The antibody Fv studied here covers a patch of helices, strands and loops on a DUF370 domain-containing protein from a Clostridiaceae bacterium, a surface where exposed hydrophobic side chains lie among charged ones.

Target sequence: MAMYVNIGADIVMSAKNIIGVFDLDLLSAESVQPTNLKLLKMYEDSGFLHIIGDKIPRMAVLTLTGVWLSPLSPETLRQRLEKS

Starting antibody: VH: EVQLQESGPSLVKPSQTLSLTCSVTGDSITSTYWSWIRKFPGNKLEYMGYIDYDGITYYHPSLKSRISITRDTSKNQHYLQLSSVTTEDTATYYCANGGFDYWGEGTLVTVSA VL: DIVLTQSPATLSVTPGDSVSLSCRASQSVRVFFHWYQQKSHESPRLLIKYTSLLMSGIPSRFSGSGSGTDFTLSINSVETEDFGMYFCQQSLTLPKTFGGGTKLEIK

Predicted complex (target, then binder):
């Protein structure tokens, strides 16, 4: 496992800070739940919702420092996290 | 309850620097990030930028050469400076929190010779 | 920049009517889409966050729907206090952008 990982747009963080990876297309799909929207607002209100880069995000990365909206695909990040 | 209040001069001459203060009560400015938005005549809203809890800023690309957002945590205030203003900068200026659920009352700034 | 296009520009209604305001984004903004009300001489007021999340203190006659590029704010049985400007806004990409507004006015 890499000690540090690029989560997109040259943002690098410790891999052990990453809690989860979510596909943003699923957030806009028919299955969007009110709880998920409230969580997004809670992170935004606290200053812990981060938009990285100027490209349209594809994933949300849940970390110890907040939620990061990244143009990388979830699959790409999961593969980076699984390397040793 | 969080309250925001803009203050500063209402009239600024072309080529001068527009300087505004946002005073925040009911919460610490280090609890979230804070934004400046302006509304032009004709109801066009423009997001100008933010300053986050660590002091990191973002500026709208069209303003990047002229804008500065700063803060004073001991006064619980954040500040907008916009240099080299023209009549096209005439607008009502608002401060708001990061999620835009709290807005100041707005202050009209007119740029006129 | 993501351009938001609101329609109609003006909507004239009688109190009690139900209305829908439309906003279209030039690119998908997923669920990162929000609605504001602004009455004369007042600051914008957040009504709907993240497409459909009704803010505390906002009457239940307001609702939001849509996905991706096409979004709707619905007001069921307009009251006299609802007249004013309505703006849409996206927060998926920087810079955050607003629509040009829809004026809701009494017929």
């Amino acid at each position: 496992m890499a000690m540090y990982v690029n989560i997109g747009a040259d943002i690098v963080m410790s891999a052990k800070n990453i809690i989860g990876v979510f596909d943003l297309d699923l957030l806009s799909a028919e299955s969007v739940q009110p709880t998920n929207l409230k969580l997004l607002k809670m992170y935004e209100d606290s200053g812990f919702l981060h938009i990285i880069g100027d490209k349209i995000p594809r994933m949300a990365v849940l970390t110890l420092t907040g939620v990061w909206l990244s143009p990388l695909s979830p699959e790409t990040l999961r593969q980076r996290l699984e390397k040793s | 309850e969080v309250q925001l209040q803009e203050s500063g001069p209402s009239l600024v001459k072309p080529s001068q620097t527009l300087s505004l203060t946002c005073s925040v009560t009911g919460d610490s400015i280090t609890s979230t990030y804070w934004s400046w938005i302006r509304k032009f005549p004709g109801n066009k809203l423009e997001y100008m930028g933010y300053i986050d809890y660590d002091g990191i800023t973002y500026y709208h690309p069209s303003l990047k050469s002229r804008i500065s957002i700063t803060r004073d945590t001991s006064k619980n205030q954040h500040y907008l400076q916009l240099s080299s203003v023209t009549t096209e900068d005439t607008a009502t200026y608002y401060c708001a929190n990061g999620g835009f659920d709290y807005w100041g009352e707005g202050t009209l700034v007119t740029v006129s010779a | 920049d993501i351009v938001l296009t609101q329609s109609p520009a003006t909507l004239s209604v009688t109190p009690g009517d139900s209305v829908s305001l439309s906003c279209r984004a030039s690119q998908s903004v997923r669920v990162f889409f929000h609605w504001y009300q602004q009455k004369s001489h007042e600051s914008p007021r957040l009504l709907i966050k993240y497409t459909s999340l009704l803010m505390s203190g906002i009457p239940s006659r307001f609702s939001g729907s849509g996905s991706g590029t096409d979004f709707t704010l619905s007001i069921n049985s307009v009251e006299t206090e609802d007249f004013g400007m309505y703006f849409c806004q996206q927060s998926l990409t920087l810079p955050k952008t607003f629509g040009g507004g829809t004026k809701l006015e009494i017929k």

However believable they look, all the structures and binding effects below are computed, not measured. Numbering is sequential along each chain, following no antibody scheme. Antibody residues are marked heavy or light, and unmarked residues are the target's. Each round alters the parent sequence, the best design up to that point, and is compared with it.

Problem 1. What does heavy T32R + Y33F do?

Solution. The pair is predicted to be deleterious. Heavy Thr32 hydrogen-bonds to the backbone of Asp45 and Gly47, whereas arginine keeps only the bond to Asp45. Heavy Phe33 rests on Gly47 as tyrosine does, but light Phe32 leaves Leu40. Either loss could matter, and the parent sequence stays.

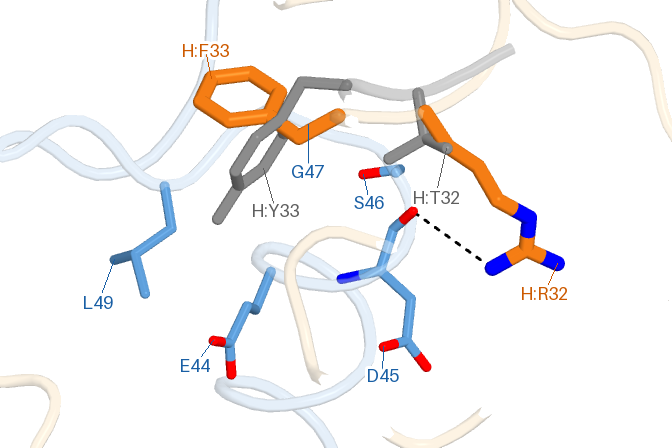
Heavy T32R + Y33F near Asp45 and Gly47, with old side chains gray, new ones orange and target residues blue. Here and below, any dashes link polar atoms that lie close in one sampled model; the text counts only contacts that most of the models share.

Problem 2. How does heavy Y33S + Y53W with light V31I + L92I fare?

Solution. The combination is predicted to be neutral and is not kept. Heavy Ser33 nearly loses touch with Gly47, while heavy Trp53 adds a hydrogen bond to that residue's backbone. Light Ile31 trades Leu37 for the loop of Leu27, Ser28 and Ala29, and light Ile92 stays on Pro57. Gains and losses may cancel.

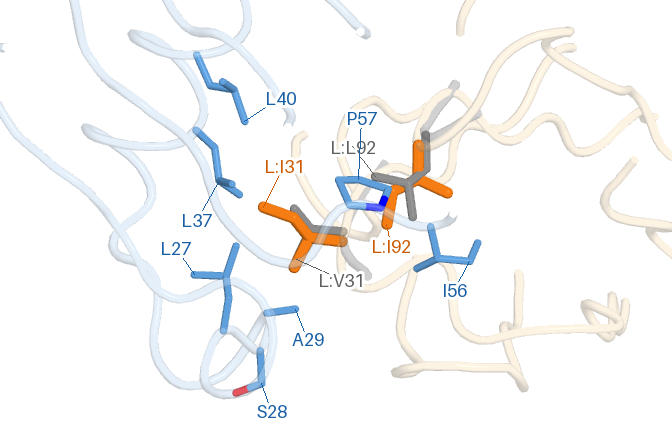
Light V31I + L92I with Leu27, Ala29, Leu37 and Pro57.

Problem 3. What follows from light Y50S, in CDR-L2?

Solution. Predicted affinity is far lower, and the change is dropped. Light Tyr50 lies against Leu37, Leu40 and Lys41 and hydrogen-bonds to Glu44. With serine, no reliable binding arrangement emerges. Serine has a hydroxyl too, but lacks the ring that covers this helix and gives the hydroxyl its reach, which probably explains the loss.

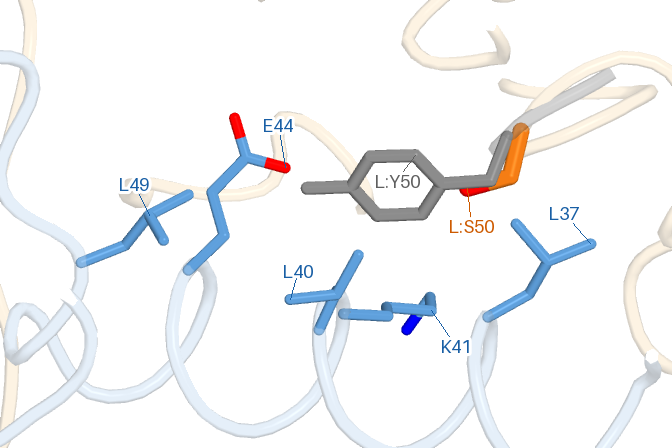
Light Y50S beside Leu37, Leu40, Lys41 and Glu44.

Problem 4. What about heavy T32L + G98Y with light Q27Y + F32W?

Solution. This set is expected to hurt badly and is discarded. In the parent sequence, heavy Thr32 bonds to the target backbone, heavy Gly98 grazes Glu44, light Gln27 meets Ile56, and light Phe32 sits on Leu40 and Leu69. Every replacement is larger, so crowding is plausible, but the variant cannot be placed with confidence and no single change can be blamed.

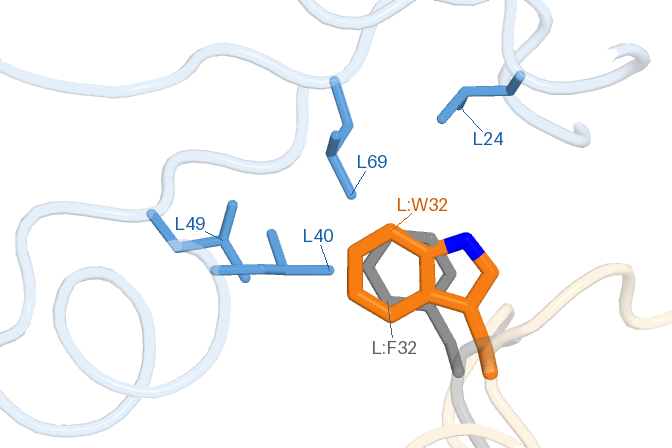
Light F32W among Leu24, Leu40, Leu49 and Leu69.

Problem 5. How does the complex respond to light S52L + L92I?

Solution. The modelled interaction gets stronger, and this becomes the parent sequence. Light Ser52 hardly reaches Leu37, but leucine settles against both it and Ala29. In CDR-L3, light Ile92 adds Ile56 to the existing contact with Pro57, and light Thr93 meets Asp54. Broader hydrophobic coverage is a likely reason, though the credit cannot be divided.

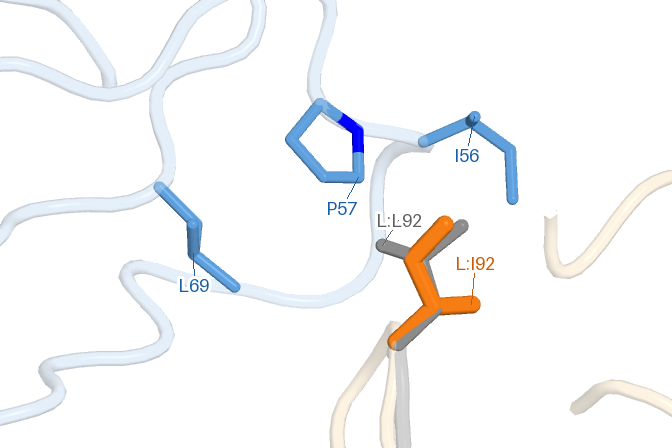
Light L92I beside Ile56, Pro57 and Leu69.

Problem 6. What is the effect of light S28T, in CDR-L1?

Solution. It is predicted to be beneficial and is carried forward. Serine and threonine both merely brush Ile56, so the contacts do not explain the gain.

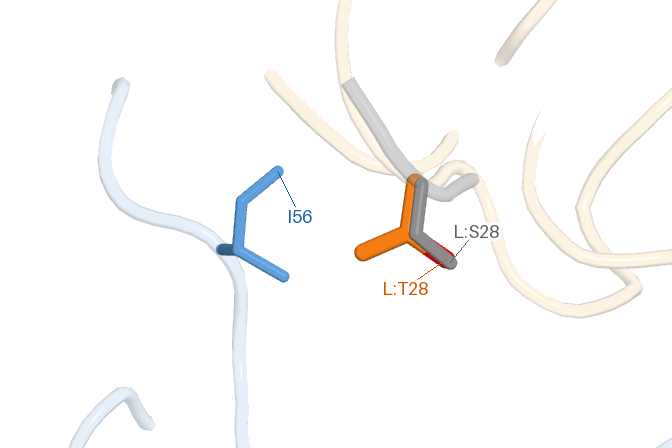
Light S28T near Ile56.

Problem 7. What does heavy D52Y do in CDR-H2?

Solution. Predicted affinity is essentially unchanged, so the parent sequence stands. Heavy Asp52 has no lasting target contact, while tyrosine lies against Gly47 and His50 and hydrogen-bonds to the Gly47 backbone. New contacts alone need not improve a design.

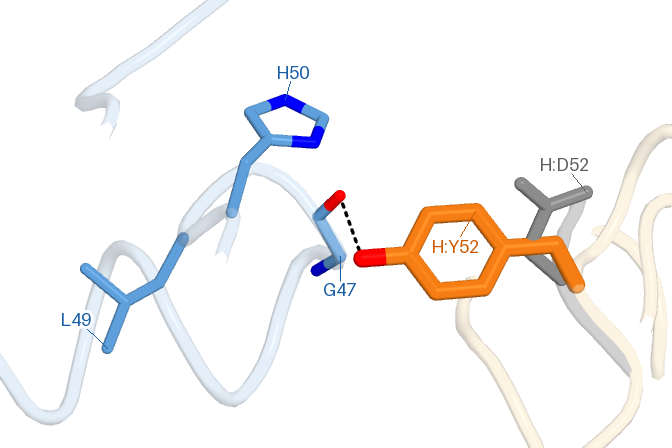
Heavy D52Y with Gly47, Leu49 and His50.

Problem 8. And light F33L?

Solution. This change is predicted to be neutral and is not adopted. Neither side chain consistently touches the target, which may be why the smaller one is tolerated.

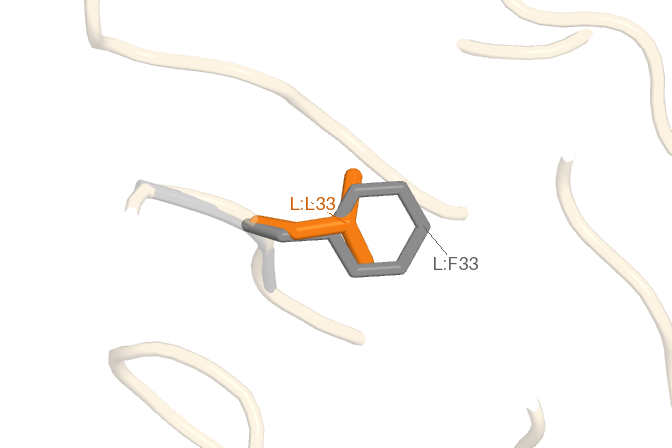
Light F33L, with no target residue near enough to draw.

Problem 9. How does heavy G99H with light K49N + T51M + L94Q compare?

Solution. The set is predicted to destabilize the complex and is left behind. Heavy His99 gains contact with Glu44 and Asp45, and light Met51 with Ala29. However, light Asn49 gives up lysine's salt bridge to Glu44, hydrogen-bonding to Lys41 instead. Light Gln94 loses leucine's packing on Ile51 and its backbone hydrogen bond with Gly53. Heavy-chain contacts with Gly47 and Phe48 also fade, and together the losses seem to outweigh the gains.

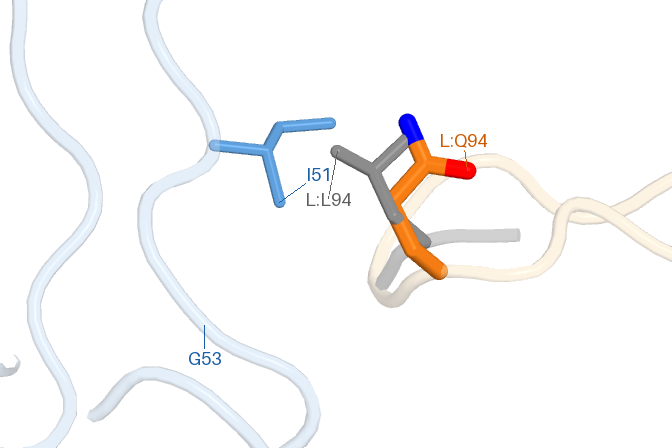
Light L94Q beside Ile51 and Gly53.

Problem 10. What happens with light L53V?

Solution. The modelled interaction gets weaker, so leucine stays. Both side chains touch Leu37 and Lys38. The shorter valine may cover them less fully, but the contacts show no clear cause.

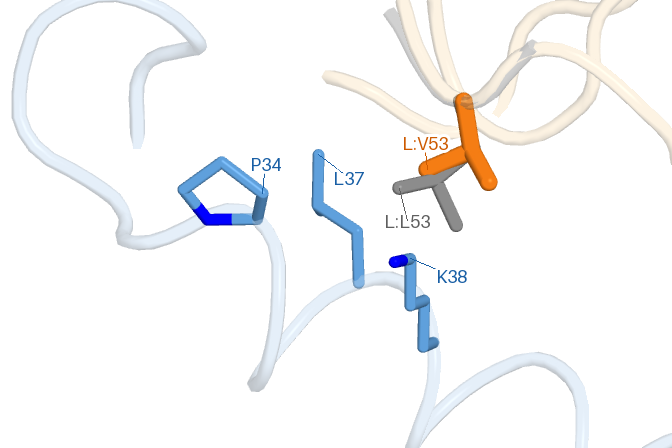
Light L53V near Pro34, Leu37 and Lys38.

Problem 11. What comes of light T51R + I92L?

Solution. The pair is predicted to be strongly deleterious and is dropped. Light Thr51 grazes Ala29, and arginine only skims the loop from Leu27 to Val32, finding no salt bridge. Light Leu92 keeps Pro57 but loses Ile56, and light Thr93 leaves Asp54. This undoes part of round 5, although an unpartnered charge could also contribute.

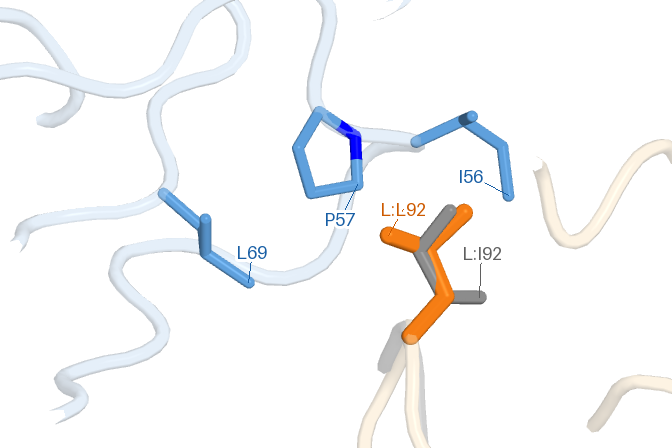
Light I92L with Ile56, Pro57 and Leu69.

Problem 12. How does heavy D52Y + G98S with light M55E + S91G fare?

Solution. Predicted affinity is higher, and all four changes enter the parent sequence. Light Glu55 turns methionine's packing against Lys41 into a salt bridge, while heavy Asp101 loses its own bridge to that lysine. Heavy Tyr52 reaches His50 and the Gly47 backbone, and heavy Tyr33 gains a hydrogen bond to His50. Heavy Ser98 brushes Glu44, Asp45 and Gly47, and light Gly91, like serine, scarcely meets Ile51. Since heavy D52Y alone is predicted to be neutral, the gain probably needs at least one of its companions.

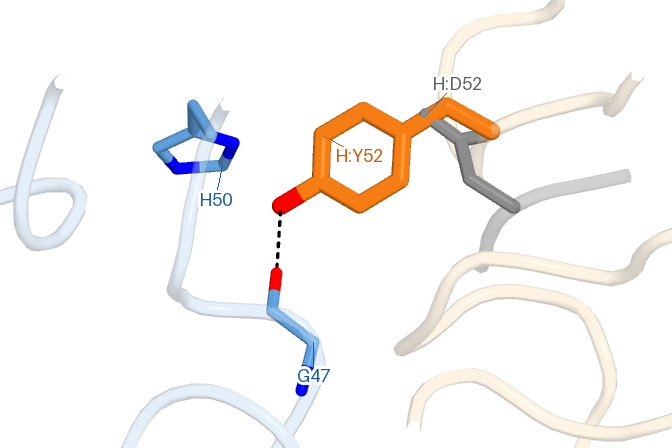
Heavy D52Y beside Gly47 and His50.

Problem 13. What does heavy S98G do in CDR-H3?

Solution. The reversal is expected to hurt, so serine remains. Glycine grazes only Glu44. Heavy Tyr33 loses its hydrogen bond to His50 and heavy Thr32 its packing on Gly47, although other contacts appear, including one from heavy Tyr53 to Phe48. Heavy Ser98 thus contributes in this setting, perhaps by positioning the neighboring loops.

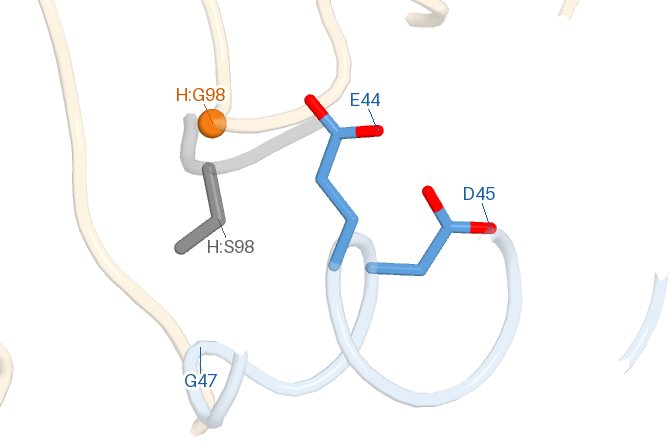
Heavy S98G near Glu44, Asp45 and Gly47.

Problem 14. What follows from light V31R + L53F?

Solution. Predicted affinity is lower, and neither change is kept. Light Phe53 adds Pro34 to leucine's contacts with Leu37, Lys38 and Lys41. Light Arg31 retains Leu37 but loses valine's contact with Leu27, and heavy Tyr33 loses its bond to His50. A charge may suit this hydrophobic spot poorly, or the ring may fit less well than leucine.

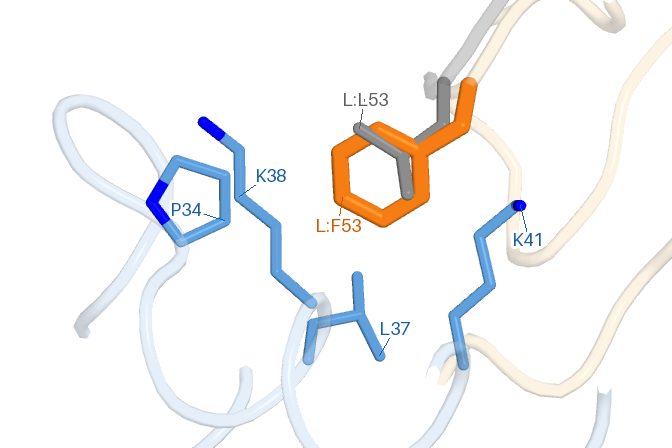
Light L53F with Pro34, Leu37, Lys38 and Lys41.

Problem 15. How does the complex respond to light L52F + G91E?

Solution. The modelled interaction gets much weaker, and the parent sequence stays. Light Phe52 extends leucine's contact with Leu37 to Ala29 and Val32. Light Glu91 presses on Ile51, which glycine hardly touches, but brings a negative charge close to Glu44. Repulsion is a plausible cause, though neither change is tested alone.

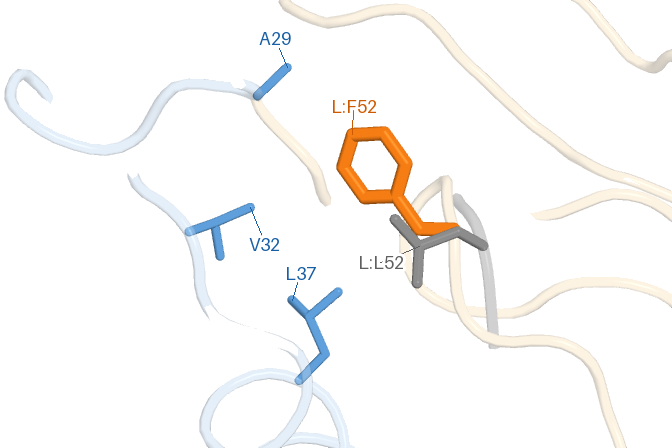
Light L52F beside Ala29, Val32 and Leu37.

The best design overall comes from round 12. It carries heavy D52Y + G98S and light S28T + S52L + M55E + S91G + L92I, and its predicted affinity is far higher than at the start.

Final antibody: VH: EVQLQESGPSLVKPSQTLSLTCSVTGDSITSTYWSWIRKFPGNKLEYMGYIYYDGITYYHPSLKSRISITRDTSKNQHYLQLSSVTTEDTATYYCANSGFDYWGEGTLVTVSA VL: DIVLTQSPATLSVTPGDSVSLSCRASQTVRVFFHWYQQKSHESPRLLIKYTLLLESGIPSRFSGSGSGTDFTLSINSVETEDFGMYFCQQGITLPKTFGGGTKLEIK

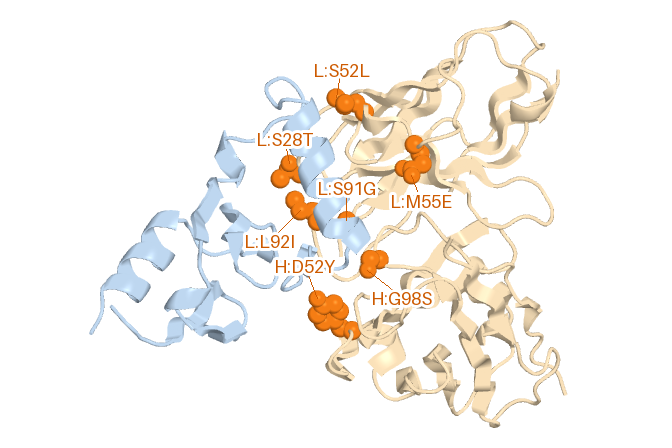
The whole final complex, with the target pale blue, the antibody pale orange and side chains that differ from the start as orange spheres.

The predictions favor a binder that covers the helix bearing Leu37, Leu40 and Lys41. Light Tyr50 has the clearest support, supplying both a ring and a hydrogen bond to Glu44, and leucine is preferred to valine at light 53. Light Val31, Phe32 and Leu52 extend this hydrophobic cover, while light Ile92 and Leu94 meet Pro57 and Ile51. Opposite charges pair around it: light Lys49 with Glu44, light Glu55 with Lys41 and light Arg30 with Asp25. Heavy Tyr33 and Tyr52 offer rings and hydrogen bonds to Gly47 and His50, and the small hydroxyl side chains of heavy Ser98 and light Thr28 are favored despite little direct contact.

The predictions argue against shrinking light Tyr50 or Leu53. Less certainly, because these changes come in groups, they also disfavor an acid near Glu44, arginine at light 31 or 51, loss of the light Lys49 salt bridge, and enlarging several interface residues at once.